A binder at this site on a Rieske (2Fe-2S) domain-containing protein from Phyllobacteriaceae has to cover exposed phenylalanine, methionine and proline side chains while accommodating the acidic and basic residues among them. Here the binder was a nanobody (VHH). All structures and effects on binding were computed, and none was tested by experiment.

Target sequence: MSNNSNWIKALSVTDVPKNDVKRWDYGTKSFAIFRTAEDRCYATDDTCTHEHARMSDGFVMNHTIECPRHAGSFDFRTGEALNPPACINLKTYATKIEDGVIYVDVG

Starting nanobody: QLQLVESGGGLVQAGGSMRLSCAASGFVSIDMAGWHRQAPGKQRELVAKIGRLGTRYDDSVKGRFTISRDNTKNTVYLQMNSLKVEDTAVYYCAALQLRGGVGTRYWGQGTQVTVSS

Structure prediction before any mutation:
């Protein structure tokens, strides 16, 4: 029995360009959903940890997303803050892909 | 409204050089800009970007491509040297404008770069 899982149907895989990110809203929260060149998908909070900006508005390069306002960078697979001024990790959410659809465990 | 127009593409022999331009019209500041490319049958990929803290490049173009900007002309450039057949693609300029923490991403129409052997 999963006590803390809450899997929600988010986006089709094809809705997220490869090597890019797309915003997904669920309820009052916003998420950033990433797709790698290898068709792996990842999810984080969409809000930048240091400023009111959206991670989904940033540009993806490799496995890194850079906050569009203050240029702090994160590994979107783990949420790890990589460069100052970013020092607080992004929250990440488990994902899975079934039948071409991305599911996010919103908890 | 921000409009982006790319120019400078065309046919070039492998080993050659080419410079792409992306002219922005409309209002004022671009917070980040990038050059993406899309080869036939492949997905668009970011190859170079420029923002407040500098530039970043995809490994496939590092050392060969240089992104730069001229704020007085509101133009972003991509200097491409040592071109390879694998660089053949449509190149798109993208720009991000932030207003109150909300970003709007603008795209150009693209310019074809064809590298022949």
């Amino acid at each position: 029995m999963s006590n803390n899982s809450n899997w929600i149907k988010a986006l089709s895989v094809t809705d997220v360009p490869k090597n890019d990110v797309k915003r997904w809203d669920y309820g009052t929260k916003s998420f950033a959903i990433f797709r790698t060149a290898e068709d792996r998908c990842y999810a984080t909070d969409d809000t930048c940890t240091h400023e009111h900006a959206r991670m989904s508005d940033g540009f993806v390069m490799n496995h890194t997303i850079e906050c569009p306002r203050h240029a702090g960078s994160f590994d979107f697979r783990t949420g790890e803050a990589l460069n100052p001024p970013a020092c607080i990790n992004l929250k990440t959410y488990a994902t899975k892909i079934e039948d071409g659809v991305i599911y996010v465990d919103v908890g | 409204q921000l409009q982006l127009v790319e120019s400078g593409g065309g046919l070039v022999q492998a080993g050659g050089s080419m410079r792409l331009s992306c002219a922005a019209s409309g209002f004022v500041s671009i917070d980040m800009a990038g050059w993406h490319r899309q080869a036939p049958g492949k997905q668009r990929e970011l190859v170079a970007k420029i923002g407040r803290l500098g530039t970043r490049y995809d490994d496939s173009v590092k050392g060969r491509f240089t992104i730069s900007r001229d704020n007085t002309k509101n133009t972003v450039y991509l200097q491409m040297n040592s071109l390879k057949v694998e660089d053949t693609a449509v190149y798109y300029c993208a720009a991000l404008q932030l207003r109150g923490g909300v970003g709007t991403r603008y795209w150009g129409q693209g310019t074809q770069v064809t590298v022949s052997s």

Numbering is sequential along each chain, not by an antibody scheme. Residues belong to the binder unless identified as the target's.

## Variant 1: L96I

Binding to the target, given L96I, was predicted to rise. In CDR3, leucine had rested against target D57 and P68. Isoleucine kept target P68 and traded the aspartate for target G58 and F59, so branching nearer the backbone may have suited this nonpolar patch. H36 and A94 also closed in on target F59, and R56 hydrogen-bonded to target N83. L96I was carried forward as the running best.

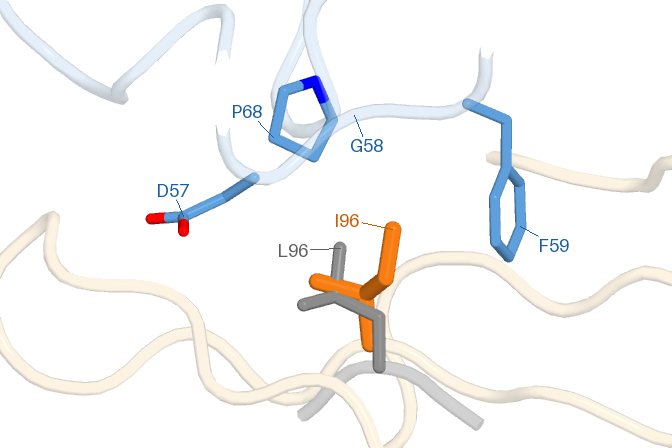
L96I with the old side chain in gray, the new in orange, and target D57, G58, F59 and P68 in blue. Here and below, any dashes link polar atoms that lie close in one sampled model; some don't hold up in repeat predictions, and the text doesn't count them.

## Variant 2: K49W+R56T

Variant K49W+R56T gave a large loss of predicted affinity. In CDR2, K49 had lain against target F59 and paired with target E66, while R56 bonded to target N83. The variant could not be placed reliably. Removing both positive charges or adding a bulky ring could have been responsible.

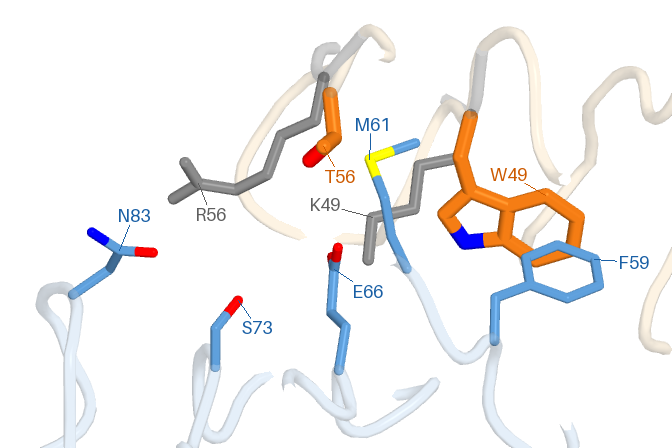
K49W+R56T laid onto the earlier pose, with target F59, M61, E66 and N83.

## Variant 3: L98E

L98E was tried; modeled binding dropped sharply. L98 in CDR3 had covered target P68 and R69, and no dependable pose emerged with glutamate. Despite the nearby arginine, the position seemed to call for nonpolar contact.

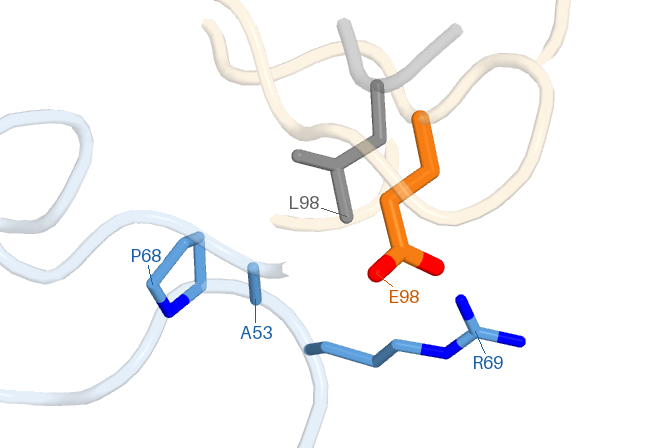
L98E beside target A53, P68 and R69.

## Variant 4: A33M+R105N

Given A33M+R105N, binding was predicted to fall steeply. A33 in CDR1 had only grazed target F59. R105 in CDR3 had formed a salt bridge with target D20, hydrogen-bonded to the target G58 backbone and leaned on target F59. Asparagine was probably too short to do the same, but with no trustworthy pose, crowding by methionine remained possible too.

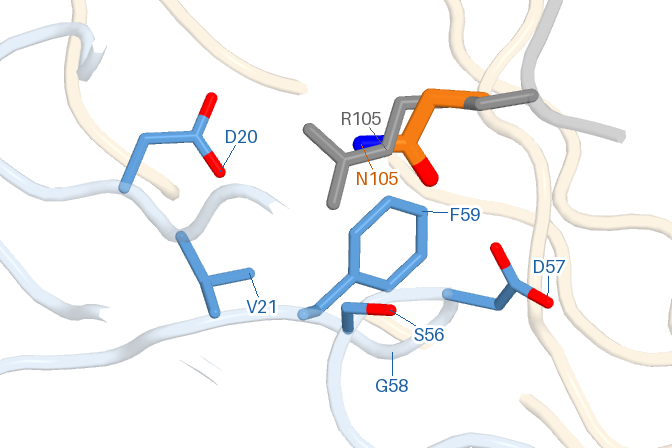
R105N laid onto the earlier pose, with target D20, G58 and F59.

## Variant 5: L53T+L98E

Variant L53T+L98E brought a large predicted affinity loss. L53 in CDR2 had touched target P85, and L98 target P68 and R69. With both made polar, the binding mode was uncertain. L98E had already done comparable damage alone, leaving the effect of L53T unknown.

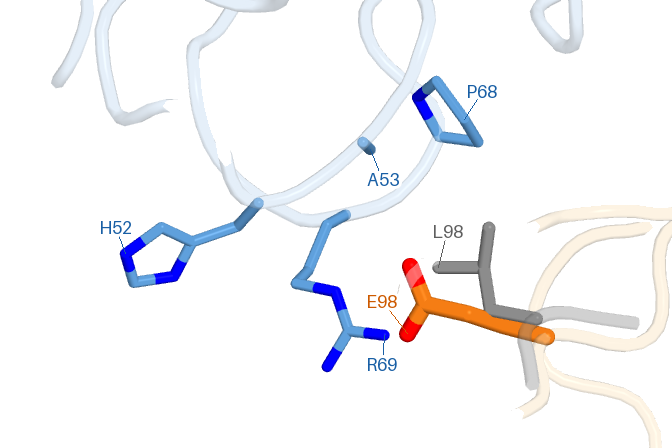
L98E laid onto the earlier pose, with target H52, A53, P68 and R69.

## Variant 6: D31M+L98W

D31M+L98W was tried; binding dropped heavily, per the model. D31 in CDR1 had merely brushed target P68, whereas L98 sat against target P68 and R69. No reliable pose remained. Tryptophan may have been too large for the leucine's place, although neither mutation was tested alone.

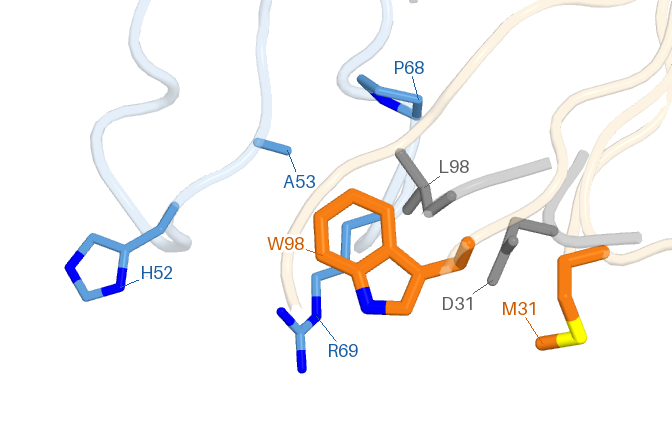
D31M+L98W near target H52, A53, P68 and R69.

## Variant 7: G101W

With G101W, predicted binding stayed about level. The CDR3 glycine had skimmed target H52, A53, R54 and R69. Tryptophan settled onto target H52 and A53, and V102 met target R54. The added contact brought no clear benefit, and the mutation was not kept.

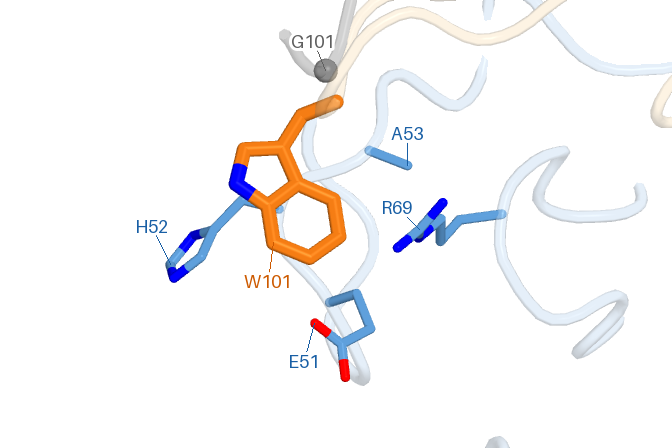
G101W beside target E51, H52, A53 and R69.

## Variant 8: L98D

Variant L98D showed a large loss in predicted affinity. Like glutamate, aspartate replaced the leucine on target P68 and R69 and left no credible pose. Two acids of different length faring alike suggested that the cost lay in putting a carboxylate where hydrocarbon had been.

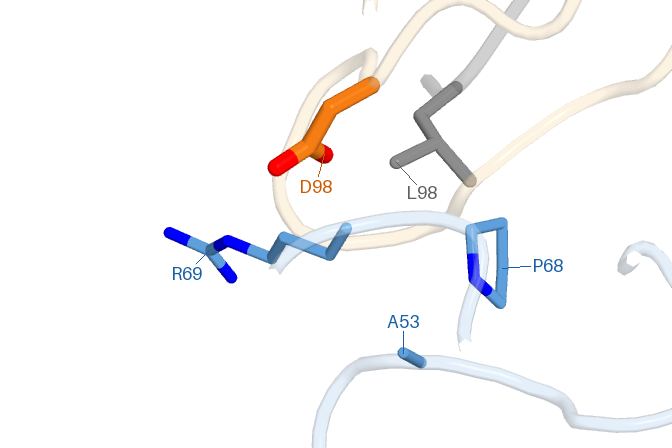
L98D beside target A53, P68 and R69.

## Variant 9: R105K

R105K was tried; modeled binding held roughly steady. Lysine preserved the hydrogen bond to the target G58 backbone and the contact with target F59, but lost the salt bridge to target D20. That bridge therefore appeared dispensable. The running best retained arginine.

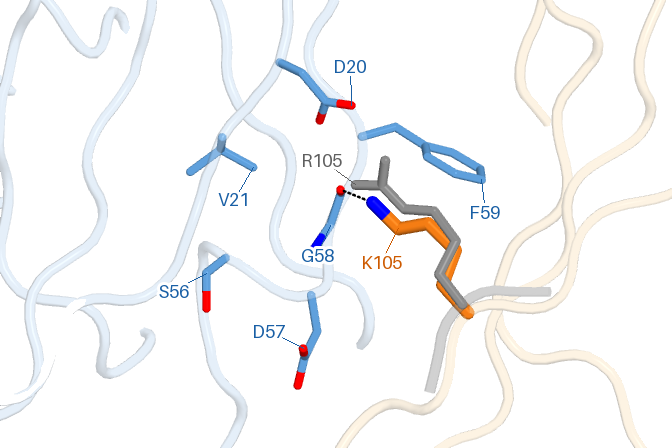
R105K with target D20, D57, G58 and F59.

## Variant 10: G103H

Binding, given G103H, was predicted to drop. This CDR3 glycine had hydrogen-bonded through its backbone to target D57. Histidine lay on target P68 and R69 instead, and L98 lost both contacts, as though the two side chains competed for one surface. R56 also lost its bond to target N83.

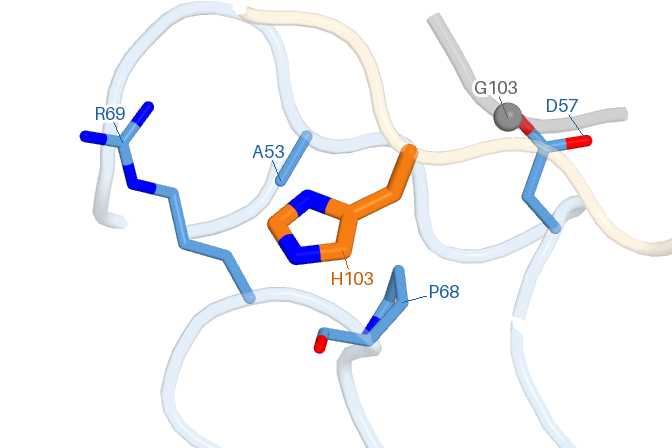
G103H with target A53, D57, P68 and R69.

## Variant 11: D31G+R56T

Variant D31G+R56T produced a large predicted affinity loss. Position 31 gave up its faint contact with target P68, and position 56 exchanged its hydrogen bond to target N83 for a glancing touch on target M61. H36 came away from target F59, which may have mattered, but neither mutation could be singled out.

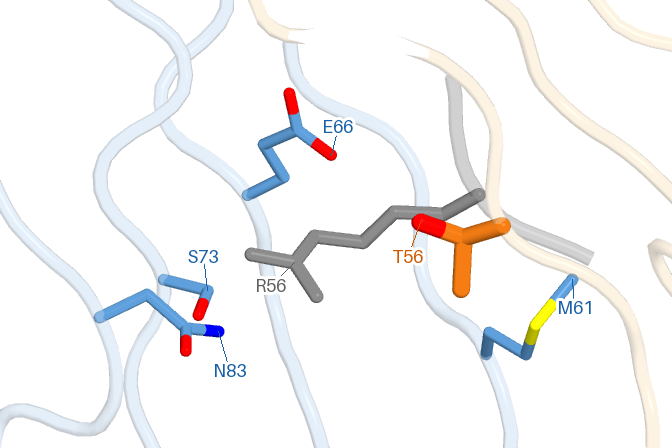
R56T near target M61, E66, S73 and N83.

## Variant 12: R56L

R56L was tried; computed binding fell sharply. Without the bond to target N83, leucine lodged against target N19, M61 and N62, and the binder shifted. K49 gained a hydrogen bond to the target N19 backbone, but H36 and L46 left target F59, and Q43 left target K18. The new contacts apparently did not repay those lost from the framework.

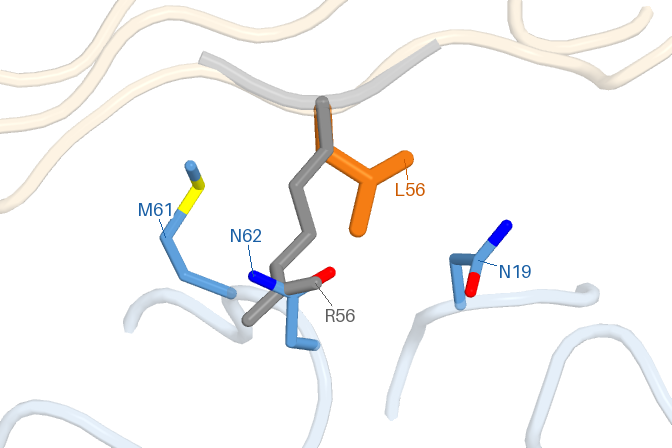
R56L with the old binder laid onto the new pose, beside target N19, M61 and N62.

## Variant 13: D58L

Given D58L, predicted binding remained about level. Both aspartate and leucine at this CDR2 position scarcely reached target M61 and N62, probably too little contact for their chemistry to count. The running best was unchanged.

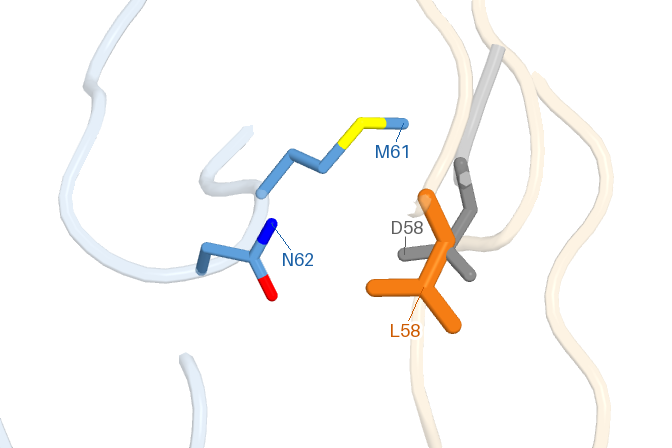
D58L near target M61 and N62.

## Variant 14: R52L

Variant R52L suffered a large loss of predicted affinity. R52 in CDR2 had only brushed target R69 and H70, yet the leucine variant could not be positioned with confidence. The contacts did not explain this result.

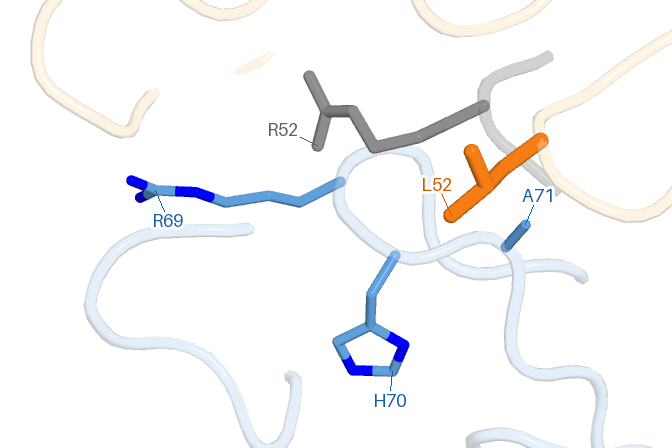
R52L near target R69, H70 and A71.

## Variant 15: M32A+K49Y

M32A+K49Y was tried; binding held about steady, per the model. M32 in CDR1 had spanned target F59, E66 and P68, whereas alanine hardly reached the phenylalanine. Tyrosine kept K49's packing against target F59 and E66 without the salt bridge. R56 left target N83 to take over that bridge, and R105 gained contact with target D57, perhaps offsetting the losses. Neither mutation was kept.

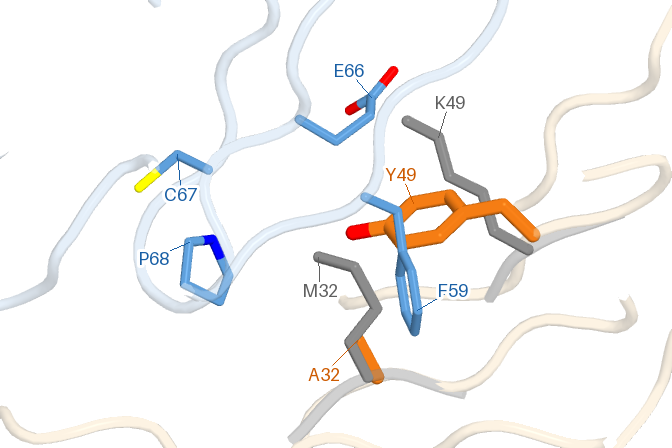
M32A+K49Y with target F59, E66, C67 and P68.

## Variant 16: R56G

With R56G, binding to the target was predicted to rise. Glycine gave up the hydrogen bond to target N83 and only grazed target M61. K49 gained packing on that methionine, while I96 lost target P68. Removing the side chain may have made room for K49 without the displacement seen with leucine. The running best became L96I+R56G.

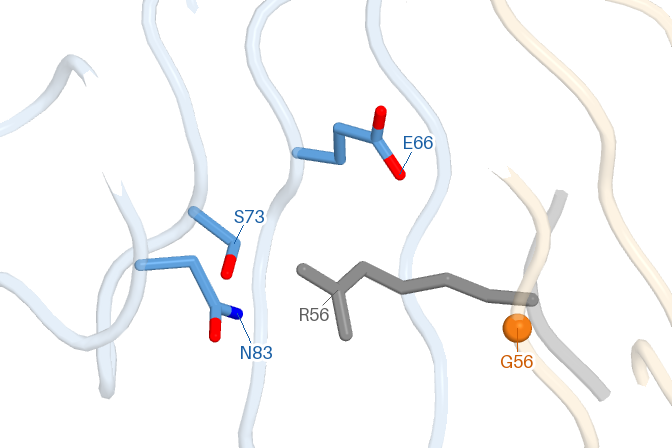
R56G near target E66, S73 and N83.

## Variant 17: A33Y+G34W

Variant A33Y+G34W led to a large predicted affinity loss. Both small CDR1 residues had lightly touched target F59. Tryptophan now pressed on that ring, while tyrosine found no lasting target contact. I96 regained target P68, but M32 lost target F59 and K49 lost target M61, suggesting that the added bulk disturbed an already occupied area.

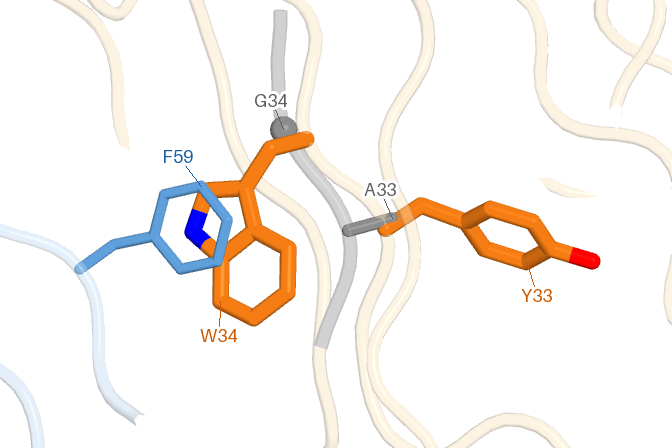
A33Y+G34W beside target F59.

## Variant 18: G54R+L98V

G54R+L98V was tried; modeled binding rose. G54 in CDR2 had made no consistent contact, but arginine hydrogen-bonded to the backbone of target A71 and P84 and lay along target N83. Valine preserved leucine's packing on target P68 and R69 and added a backbone hydrogen bond to the latter, which also formed a salt bridge with D31. Either mutation could have supplied the gain, and both joined the running best.

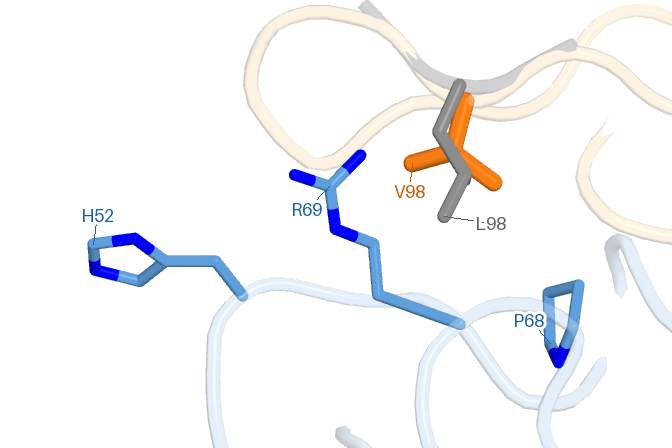
L98V beside target H52, P68 and R69.

## Variant 19: I96R

Given I96R, binding was predicted to drop steeply. Isoleucine had rested on target G58 and F59. Arginine still touched target F59 and engaged target D57 through a salt bridge and a hydrogen bond to its backbone. However, it left target G58, and V102 lost target R54. The new polar bonds probably could not pay for fitting a long, charged side chain into a nonpolar spot.

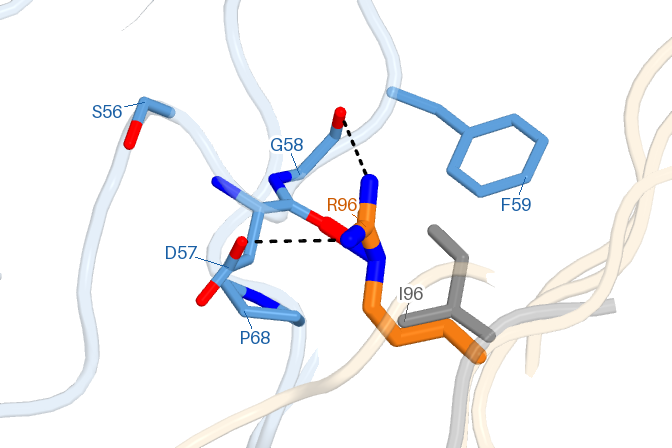
I96R with target D57, G58, F59 and P68.

## What the predictions favored

The best design overall carried G54R+R56G+L96I+L98V. It was predicted to bind far better than the start, with moderate confidence in the modeled interface.

Final nanobody: QLQLVESGGGLVQAGGSMRLSCAASGFVSIDMAGWHRQAPGKQRELVAKIGRLRTGYDDSVKGRFTISRDNTKNTVYLQMNSLKVEDTAVYYCAAIQVRGGVGTRYWGQGTQVTVSS

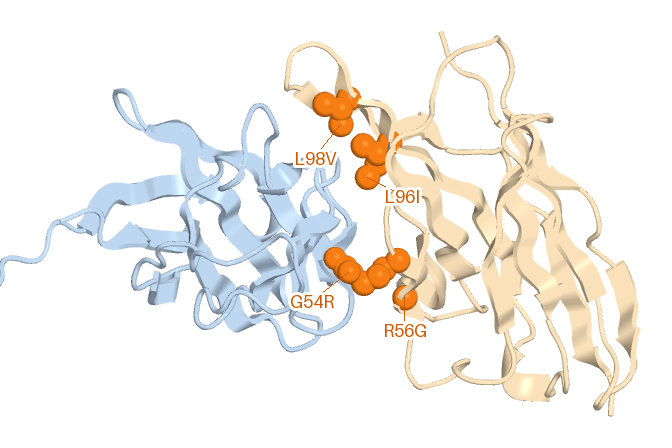
The final complex, with the target in pale blue, the binder in pale orange, and side chains that differ from the start as orange spheres.

The predictions favored surrounding target F59 with M32, H36, L46, A94 and a branched, nonpolar I96. Long basic side chains completed that patch while reaching polar partners: K49 paired with target E66, and either arginine or lysine at 105 bonded to the target G58 backbone. Target P68 and R69 suited a modest aliphatic residue at 98, with glycine at 103 leaving it room. In CDR2, the preferred combination was arginine at 52, glycine at 56 and, tested only alongside L98V, arginine at 54 reaching the target backbone.

The predictions disfavored acids at 98, arginine at 96, histidine at 103, leucine at 52 or 56, and paired bulky residues at 33 and 34. A new contact was generally a poor trade when it displaced existing packing around target F59 or P68.